The target was a DUF3293 domain-containing protein.

Target sequence: MSQREAALLQAYRETDYRVRLAGGGHASIHIGHALPAALQAPPEGGGFLTAWNPDSEPRSRADNRQAQRQLLQQLQTLPGCQWRAGLGIGRTGWHEASLWITGLTAIQLDRLAVQYGQRAWVGTDADGKAVLRFSGELAQQAATA

Starting antibody Fv, with the heavy chain (HC) and light chain (LC) each numbered sequentially: VH: QVQLQESGPGLVAPSQSLSITCTVSGFSLKISIVNWVRQPPGKGLEWLGMIVWGGNTAYNSALKSRLSISKDNSKSQVFLKMNSLHTDDTARYYCAREKNERWPYWGQGTTVTVSS VL: DIVLTQSPASLSASVGETVTITCRASGNIKKILAWYQQKQGKSPQLLVYYANKLADGVPSRFSGSGSGTQYSLKINSLQPDDFGSYYCQHTYSDTTFGGGTKLEIK

Predicted complex (target, then binder):
């Protein structure tokens, strides 16, 4: 792992990926740890994504709400897809409205991250742990396998 | 409008330390990556290091023992410090904002001459 | 560290010609490669990122290509304003730059 990768990963690890629960309250996803049991995630896990600030460009609140609505409309067209409201909370107080999404494959989630200009997203590995995914990386790995 | 401006000492004696400040506007350091680069006279670009939004850093491995990058988000400033200067450290020093593996915004650079 | 070997080191060409500058990586950088133009006394300016995507405001006579370890920048219909130095850069791992190509217009 290069120093660049380590610096980026550490910055992402310091983020609280918070999900609103159906019965009230919240559960927090942390990269490198098992998904909280309170999420009741399916065996294949899920993904935590935002449509805010594509390409890491700050956008107006109205633009970010519109992008998030577009993502939700797209998810509504996908059979078996479910989601819950989420919030990514950075150590410095930065936060972004987000979605916890289940019922999609990791490749489908990766494609959504690319579509919405997101450099990274939080996925689930084979052991049920939260993992940082760089957008487009799953397609690259499949091509080289 | 995104702007970066470097401010440094101009002339520094060998064995001393270099401190350069990058003052930014039009974007927030709390969500941004800033890189440092130098260019010796008549030579190419050399990456020095970077600082990410959380304050984590990475450095050019050949220079790592002499470099320190830090920032003050409230002042919109990024700092480069280099210790144990020698004449080979004479260069123009730049800061640049990175977004998604590209650097569309650079400062104008500041020239530092290391001479006795 | 991944080394970028840029060629040629210098190049002279006439207005209207097409030129190609190459950048070879010592390891696979998966198209995470950018090209910059630097005019004398000025800061570098982004031309291309992700190997083949043009930065905003860059004329379409510039184009990038490549994958793996081999990359190129092509300038069609060379203009007087195109003279200067050109650098490739990767950010796949800890960043490095190519050694540069000085383009002189006759």
């Amino acid at each position: 792992m290069s120093q660049r990768e380590a610096a980026l990963l550490q910055a992402y690890r310091e983020t609280d990926y918070r999900v609103r629960l159906a019965g009230g309250g919240h559960a927090s996803i942390h990269i490198g740890h098992a998904l909280p049991a309170a999420l009741q995630a399916p065996p294949e896990g899920g993904g935590f994504l935002t449509a805010w600030n594509p390409d890491s460009e700050p956008r107006s609140r109205a633009d970010n709400r519109q992008a998030q609505r577009q993502l939700l409309q797209q998810l509504q067209t996908l059979p078996g897809c479910q989601w819950r409201a989420g919030l990514g909370i950075g150590r410095t107080g930065w936060h972004e409205a987000s979605l916890w999404i289940t019922g999609l494959t990791a490749i489908q989630l990766d494609r959504l991250a690319v579509q919405y200009g997101q450099r990274a997203w939080v996925g689930t590995d084979a052991d049920g742990k939260a993992v940082l995914r760089f957008s487009g990386e799953l397609a690259q790995q499949a091509a080289t396998a | 409008q995104v702007q970066l401006q470097e401010s440094g000492p101009g002339l520094v004696a060998p064995s001393q330390s270099l401190s350069i400040t990058c003052t930014v506007s039009g974007f927030s350091l709390k969500i941004s990556i800033v890189n440092w680069v130098r260019q010796p006279p008549g030579k190419g670009l050399e990456w020095l290091g970077m600082i990410v939004w959380g304050g984590n850093t990475a450095y050019n491995s050949a220079l790592k023992s002499r470099l320190s990058i830090s920032k003050d988000n409230s002042k919109s400033q990024v700092f480069l410090k280099m210790n144990s200067l020698h004449t080979d450290d004479t260069a123009r020093y730049y800061c640049a904002r990175e977004k998604n593996e590209r650097w569309p915004y650079w400062g104008q650079g500041t020239t530092v001459t290391v001479s006795s | 560290d991944i080394v970028l070997t840029q060629s040629p080191a210098s190049l002279s060409a006439s207005v209207g010609e097409t030129v190609t500058i190459t950048c070879r990586a010592s390891g696979n950088i998966k198209k995470i490669l950018a090209w910059y133009q630097q005019k004398q006394g000025k800061s570098p300016q982004l031309l291309v990122y992700y190997a083949n995507k043009l930065a905003d405001g860059v004329p379409s006579r510039f184009s990038g290509s490549g994958s793996g370890t081999q990359y190129s920048l092509k300038i069609n219909s060379l203009q007087p304003d195109d003279f200067g130095s050109y650098y490739c850069q990767h950010t796949y791992s800890d960043t490095t730059f190519g050694g540069g190509t000085k383009l002189e217009i006759k």

All structures and binding outcomes described here were computational predictions, and none was measured.

## Round 1: HC Tyr59

Modeling suggested that, with glycine in place of HC Tyr59, the binder retained its affinity for the target. This CDR-H2 residue hydrogen-bonded to target Gln3 through its backbone, which glycine could do equally well. The parent sequence, meaning the best design so far, was unchanged.

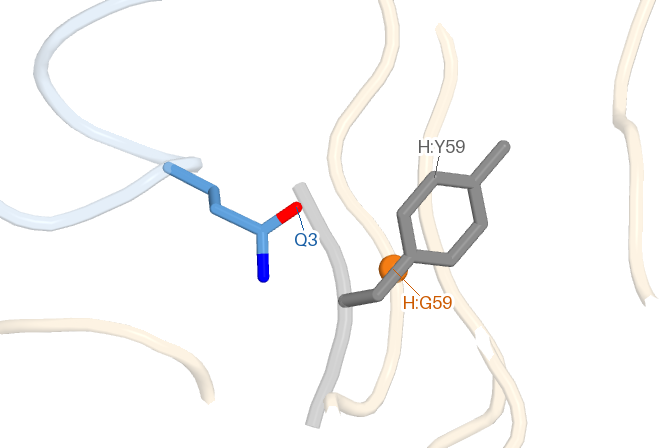
Glycine in place of HC Tyr59 near target Gln3, with the old side chain in gray, the new in orange and the target in blue. These views use one predicted model apiece and draw its polar contacts as dashes; the discussion ignores those that don't recur across predictions.

## Round 2: HC Asn100

Tyrosine in place of HC Asn100 was predicted to strengthen binding. Asparagine in this CDR-H3 position had only grazed target Asp55, Ser56, Gly117 and Arg119. Tyrosine hydrogen-bonded to target Tyr12 and lay against target Arg119, while HC Arg97 gained a salt bridge with target Glu57. A long aromatic side chain with a polar tip apparently filled space that asparagine could not, and the mutation was carried forward.

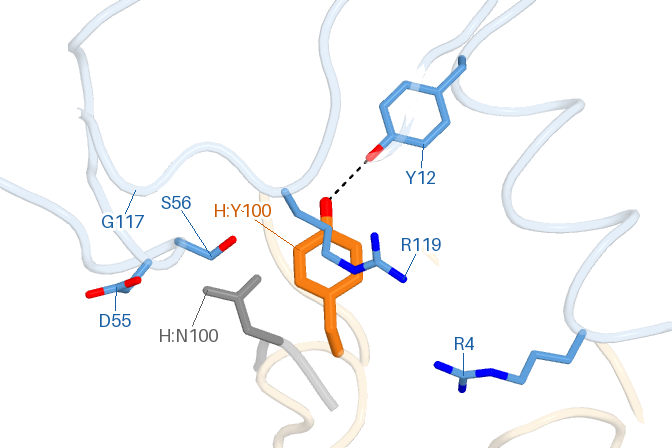
Tyrosine in place of HC Asn100, with target Tyr12, Asp55, Ser56 and Arg119.

## Round 3: LC Asp94

Phenylalanine in place of LC Asp94 probably left the binder holding the target less tightly in the model. From CDR-L3, aspartate had hydrogen-bonded to the backbone of target Gln3 and Arg4. Phenylalanine, lacking polar side-chain atoms, merely brushed target Ser2, and HC Lys64 also lost its hydrogen bond to target Gln3. A new backbone bond from LC Ser93 to target Ser2 seemingly did not compensate, and the mutation was discarded.

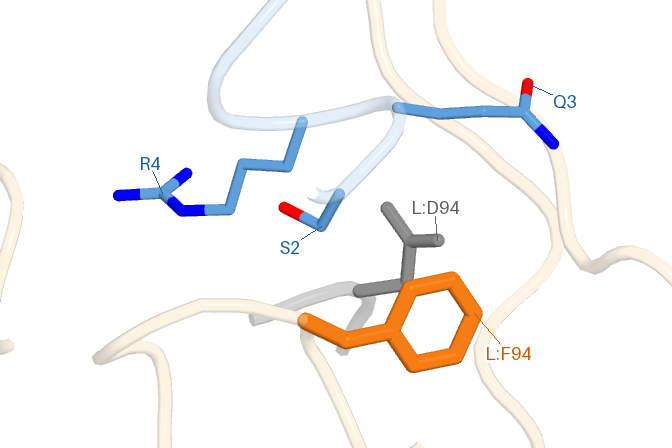
Phenylalanine in place of LC Asp94, with target Ser2, Gln3 and Arg4.

## Round 4: HC Gly26 and LC Asp94

With serine in place of HC Gly26 and asparagine in place of LC Asp94, the prediction was, in a word, better. Asparagine kept the hydrogen bonds that phenylalanine had lost, suggesting that the site needed polarity rather than charge. The CDR-H1 serine added only a faint contact with target Pro58. Elsewhere, HC Tyr100 settled against target Phe134 and Leu138, and HC Lys99 bonded to the backbone of target Asp55. Both mutations entered the parent sequence, although neither could be credited alone.

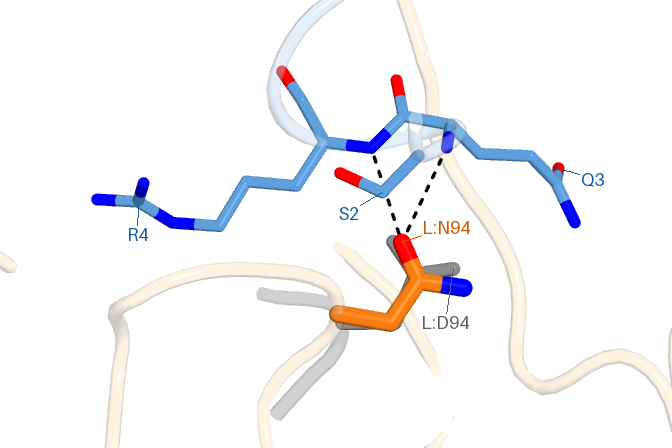
Asparagine in place of LC Asp94, with target Ser2, Gln3 and Arg4.

## Round 5: HC Val52

With isoleucine in place of HC Val52, modeling suggested a loss of affinity. Valine in CDR-H2 had rested on Ala7, Leu8 and Ala11 of a target helix, whereas isoleucine met only the first two. HC Tyr100 also lost target Phe134 and Leu138. One extra carbon may have disturbed a close fit, and valine was retained.

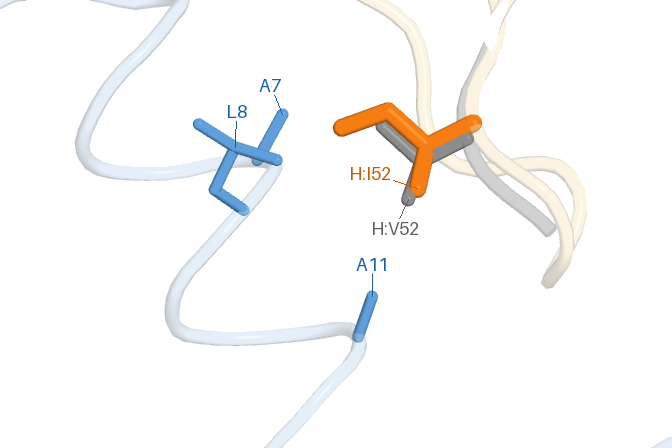
Isoleucine in place of HC Val52, with target Ala7, Leu8 and Ala11.

## Round 6: HC Tyr59

Phenylalanine in place of HC Tyr59 made little difference to predicted binding. The backbone hydrogen bond to target Gln3 persisted, as it had with glycine, again implying that the side chain contributed little. The parent sequence kept tyrosine.

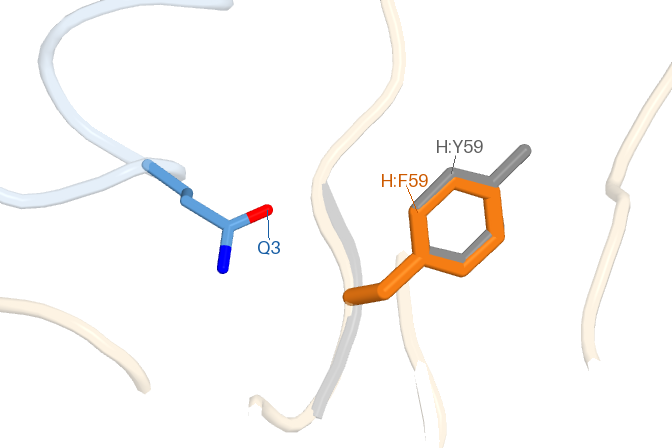
Phenylalanine in place of HC Tyr59, with target Gln3.

## Round 7: HC Ala58

Proline in place of HC Ala58 probably left the binder attached far less tightly, according to the model. Alanine had sat against target Gln3, but proline met target Ala7 instead. HC Asn56 lost target Ala11, HC Lys99 its bond to target Asp55, and HC Tyr100 its contact with target Phe134. The bulkier, rigid ring may have shifted how CDR-H2 sat on the helix, and it was rejected.

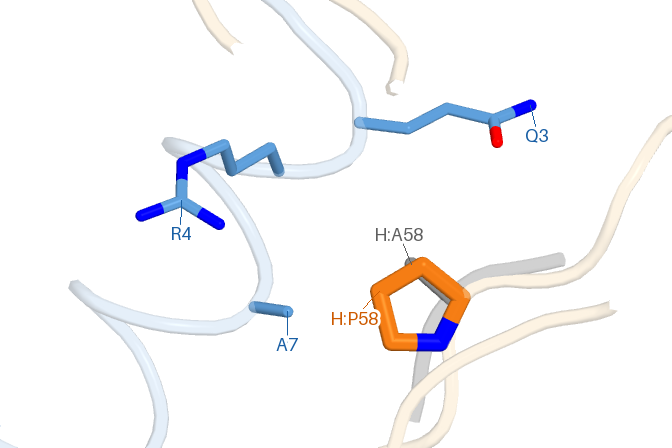
Proline in place of HC Ala58, with target Gln3, Arg4 and Ala7.

## Round 8: HC Ala58 and Arg102

For valine in place of HC Ala58 together with lysine in place of HC Arg102, the computed verdict was much worse. Valine still touched target Gln3, but neighboring HC Tyr59 lost its backbone bond to that residue, and HC Asn56 and Tyr100 lost the same contacts as with proline. Arginine in CDR-H3 had formed a salt bridge with target Asp55, despite lying near the like charge of target Arg119; lysine made no lasting contact. Crowding at HC position 58 and the missing bridge were both plausible causes. Neither mutation was kept.

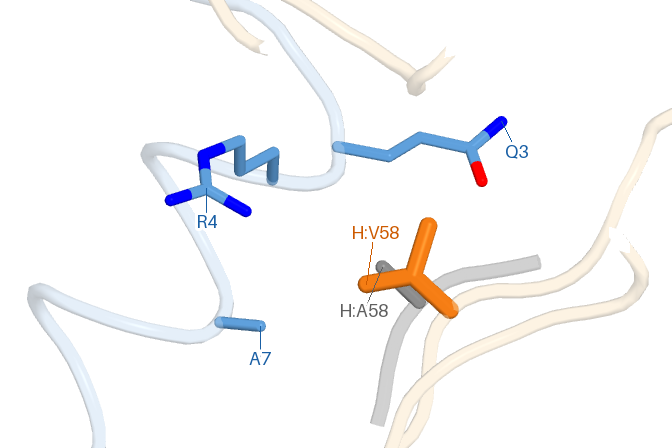
Valine in place of HC Ala58, with target Gln3, Arg4 and Ala7.

## Round 9: HC Arg97, LC Tyr92 and LC Thr95

Given glutamine in place of HC Arg97, valine in place of LC Tyr92 and serine in place of LC Thr95, the modeled binder lost affinity. Glutamine gave up arginine's salt bridge with target Glu57 and its hydrogen bond to the backbone of target Ser56. The two CDR-L3 positions skimmed target Glu5 and Arg4, respectively, both before and after. HC Tyr100 again left target Phe134 and Leu138. The decline could not be assigned to one mutation, and all three were dropped.

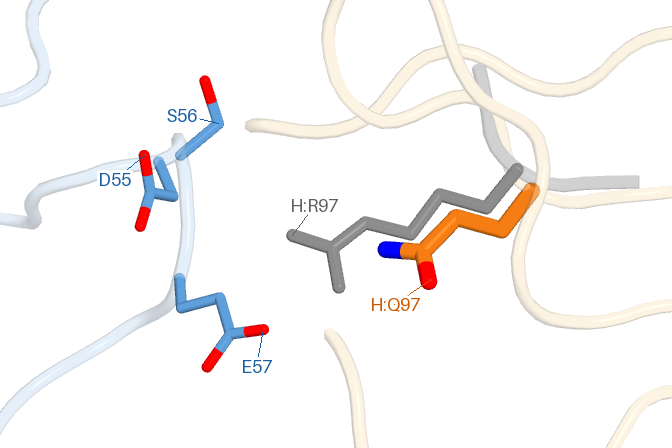
Glutamine in place of HC Arg97, with target Asp55, Ser56 and Glu57.

## Round 10: LC Lys30, Tyr50 and Asn52

Histidine in place of LC Lys30, leucine in place of LC Tyr50 and serine in place of LC Asn52 were together expected to make binding stronger. Histidine in CDR-L1 preserved lysine's contact with target Gln140 and added a hydrogen bond to it. In CDR-L2, leucine lay against target Glu137 as tyrosine had, and position 52 stayed clear of the target. HC Glu101 lost contact with target Leu138. The new hydrogen bond offered a possible explanation, though histidine was never tested alone. All three joined the parent sequence.

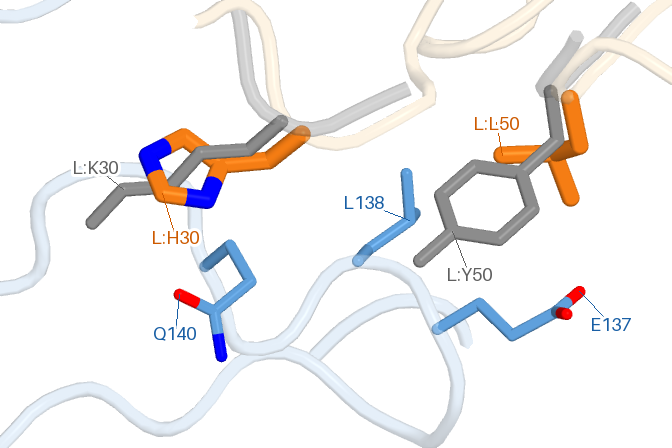
Leucine in place of LC Tyr50 and histidine in place of LC Lys30, with target Glu137, Leu138 and Gln140.

## Round 11: HC Arg102 and LC Ser93

Serine in place of HC Arg102, with threonine in place of LC Ser93, probably loosened binding greatly, judging by the model. The first removed a positive charge near target Arg119 but made no contact; the second kept only glancing contacts with target Ser2, Arg4 and Glu5. HC Tyr100 exchanged its hydrogen bond to target Tyr12 for one to Asp55, while HC Ile33 and Val52 lost target Leu8 and Ala11, respectively. Although HC Glu101 gained a salt bridge with target Arg4, the poorer fit on the helix may have mattered more. The pair was discarded.

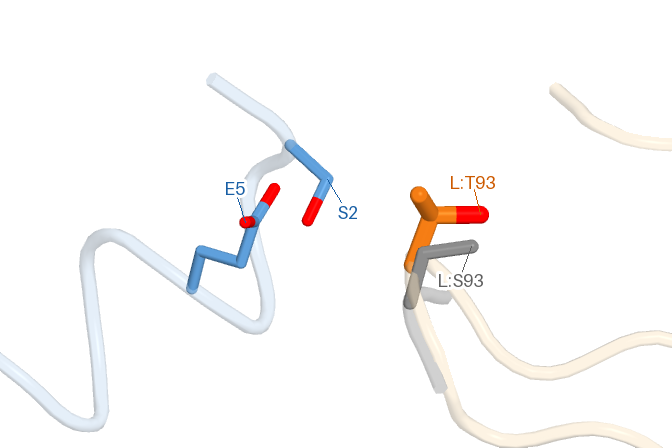
Threonine in place of LC Ser93, with target Ser2 and Glu5.

## Round 12: HC Ser28, HC Tyr100 and LC Ser93

Isoleucine in place of HC Ser28, glycine in place of HC Tyr100 and proline in place of LC Ser93 gave a prediction best summarized as far worse. Isoleucine newly reached target Pro58, and proline engaged target Ser2, Glu5 and Gln141. Glycine, however, forfeited tyrosine's bond to target Tyr12 and its packing against target Arg119, Phe134 and Leu138. Several LC hydrogen bonds were also lost as others formed. Round 2 made the missing tyrosine the likeliest cause, and none of the three was retained.

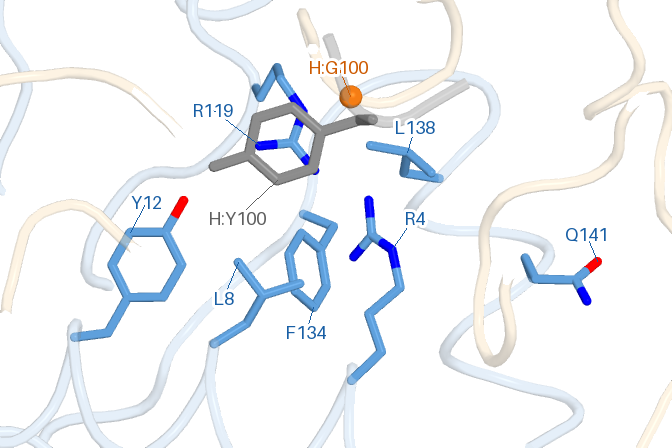
Glycine in place of HC Tyr100, with target Tyr12, Arg119, Phe134 and Leu138.

## Round 13: HC Tyr59 and Arg97

Modeling suggested that, with aspartate in place of HC Tyr59 and isoleucine in place of HC Arg97, the binder gained affinity. Aspartate kept the backbone bond to target Gln3. Isoleucine, like glutamine earlier, lost arginine's bonds to target Ser56 and Glu57, so these were evidently dispensable. HC Phe27 and Tyr105 now lay against target Glu57, and HC Ile31 gained target Pro58 while losing Trp94. Closer packing on this target loop may have helped, but the mutations were not separated. Both were carried forward.

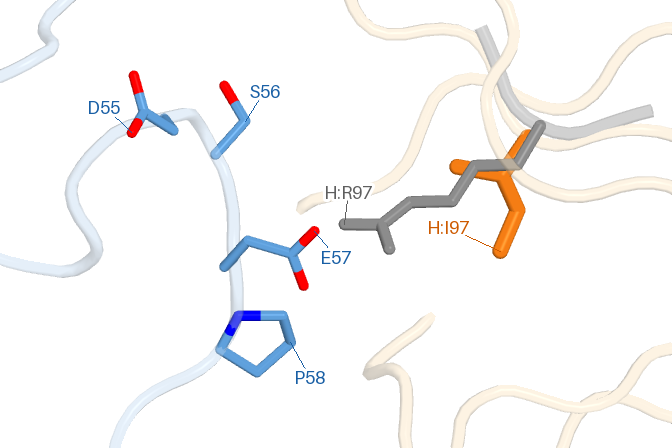
Isoleucine in place of HC Arg97, with target Asp55, Ser56, Glu57 and Pro58.

## Round 14: HC Trp53 and LC Thr91

Valine in place of HC Trp53, combined with tyrosine in place of LC Thr91, was predicted to make binding much weaker. Tryptophan had covered target Leu8, Ala11, Tyr12 and Trp94, and threonine had made backbone hydrogen bonds to target Arg4 and Gln141. The variant could not be placed reliably on the target, so its contacts were unknown. Either the loss of a broad hydrophobic surface or added bulk in CDR-L3 could have been responsible. The parent sequence stood.

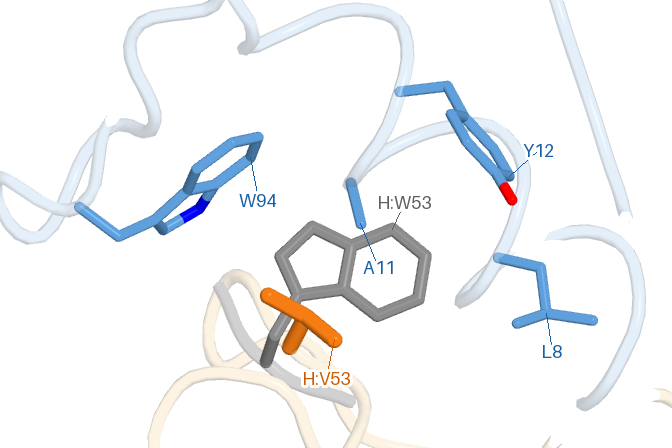
Valine in place of HC Trp53, laid onto the parent's pose, with target Leu8, Ala11, Tyr12 and Trp94.

## Round 15: HC Ile31 and Glu101

Tryptophan in place of HC Ile31 and aspartate in place of HC Glu101 probably left the modeled binder much less tightly bound. Isoleucine had touched target Asn53 and Pro58, whereas tryptophan touched target Pro58 and Trp94. Aspartate, one carbon shorter than glutamate, lost the salt bridge with target Arg119. HC Phe27 also lost target Glu57, and HC Tyr100 lost target Leu138. Shorter reach, added bulk or both may have been to blame, and neither mutation was kept.

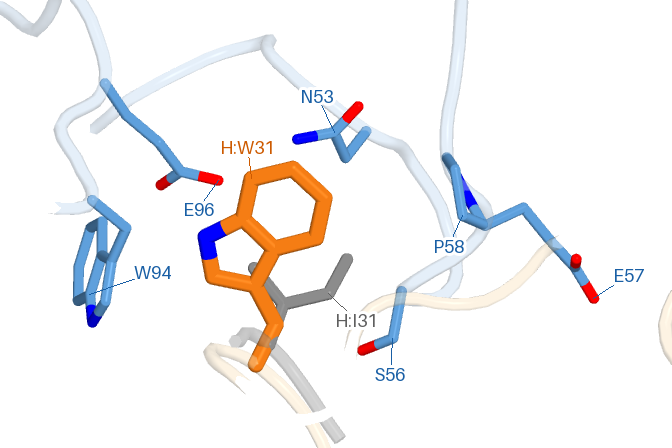
Tryptophan in place of HC Ile31, with target Asn53, Glu57, Pro58 and Trp94.

## What the predictions favored

The best design came from round 13 and carried HC Ser26, Asp59, Ile97 and Tyr100 with LC His30, Leu50, Ser52 and Asn94. It was predicted to bind far better than the starting antibody, with a confidently modeled interface.

Final sequence: VH: QVQLQESGPGLVAPSQSLSITCTVSSFSLKISIVNWVRQPPGKGLEWLGMIVWGGNTADNSALKSRLSISKDNSKSQVFLKMNSLHTDDTARYYCAIEKYERWPYWGQGTTVTVSS VL: DIVLTQSPASLSASVGETVTITCRASGNIHKILAWYQQKQGKSPQLLVYLASKLADGVPSRFSGSGSGTQYSLKINSLQPDDFGSYYCQHTYSNTTFGGGTKLEIK

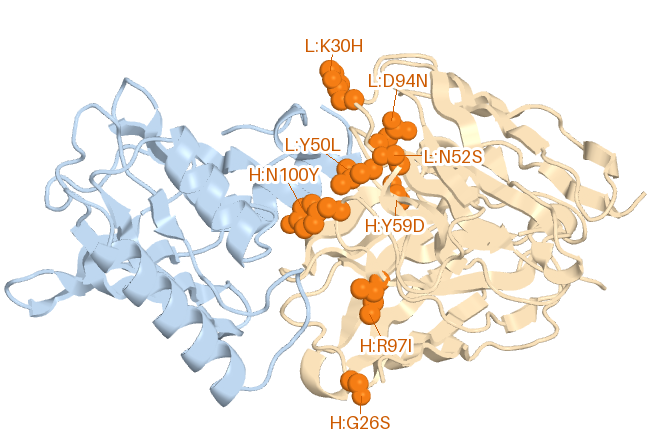
The final complex, with the target in pale blue, the binder in pale orange and side chains that differ from the start as orange spheres.

The predictions favored a close, largely hydrophobic fit on the target helix spanning Gln3 to Tyr12, with small HC Ala58, compact HC Val52 and broad HC Trp53. The clearest single gain was HC Tyr100, an aromatic residue that bonded to target Tyr12 and came to cover target Arg119, Phe134 and Leu138. Around it, the favored design paired HC Glu98 with target Arg4, HC Lys99 with target Glu57 and HC Glu101 with target Arg119. On the LC, it held target Gln140 through His30, target Glu137 through Lys53, and target Arg4 and Gln141 through the backbone of Thr91. Small polar side chains suited LC position 94, whereas HC position 59 bound through its backbone and tolerated varied residues.

The predictions disfavored extra bulk at HC position 52, proline at HC position 58 and phenylalanine at LC position 94. With less certainty, because these mutations came in combinations, they also argued against shortening HC Trp53, Tyr100, Glu101 or Arg102, and against enlarging HC Ile31, LC Thr91 or LC Ser93.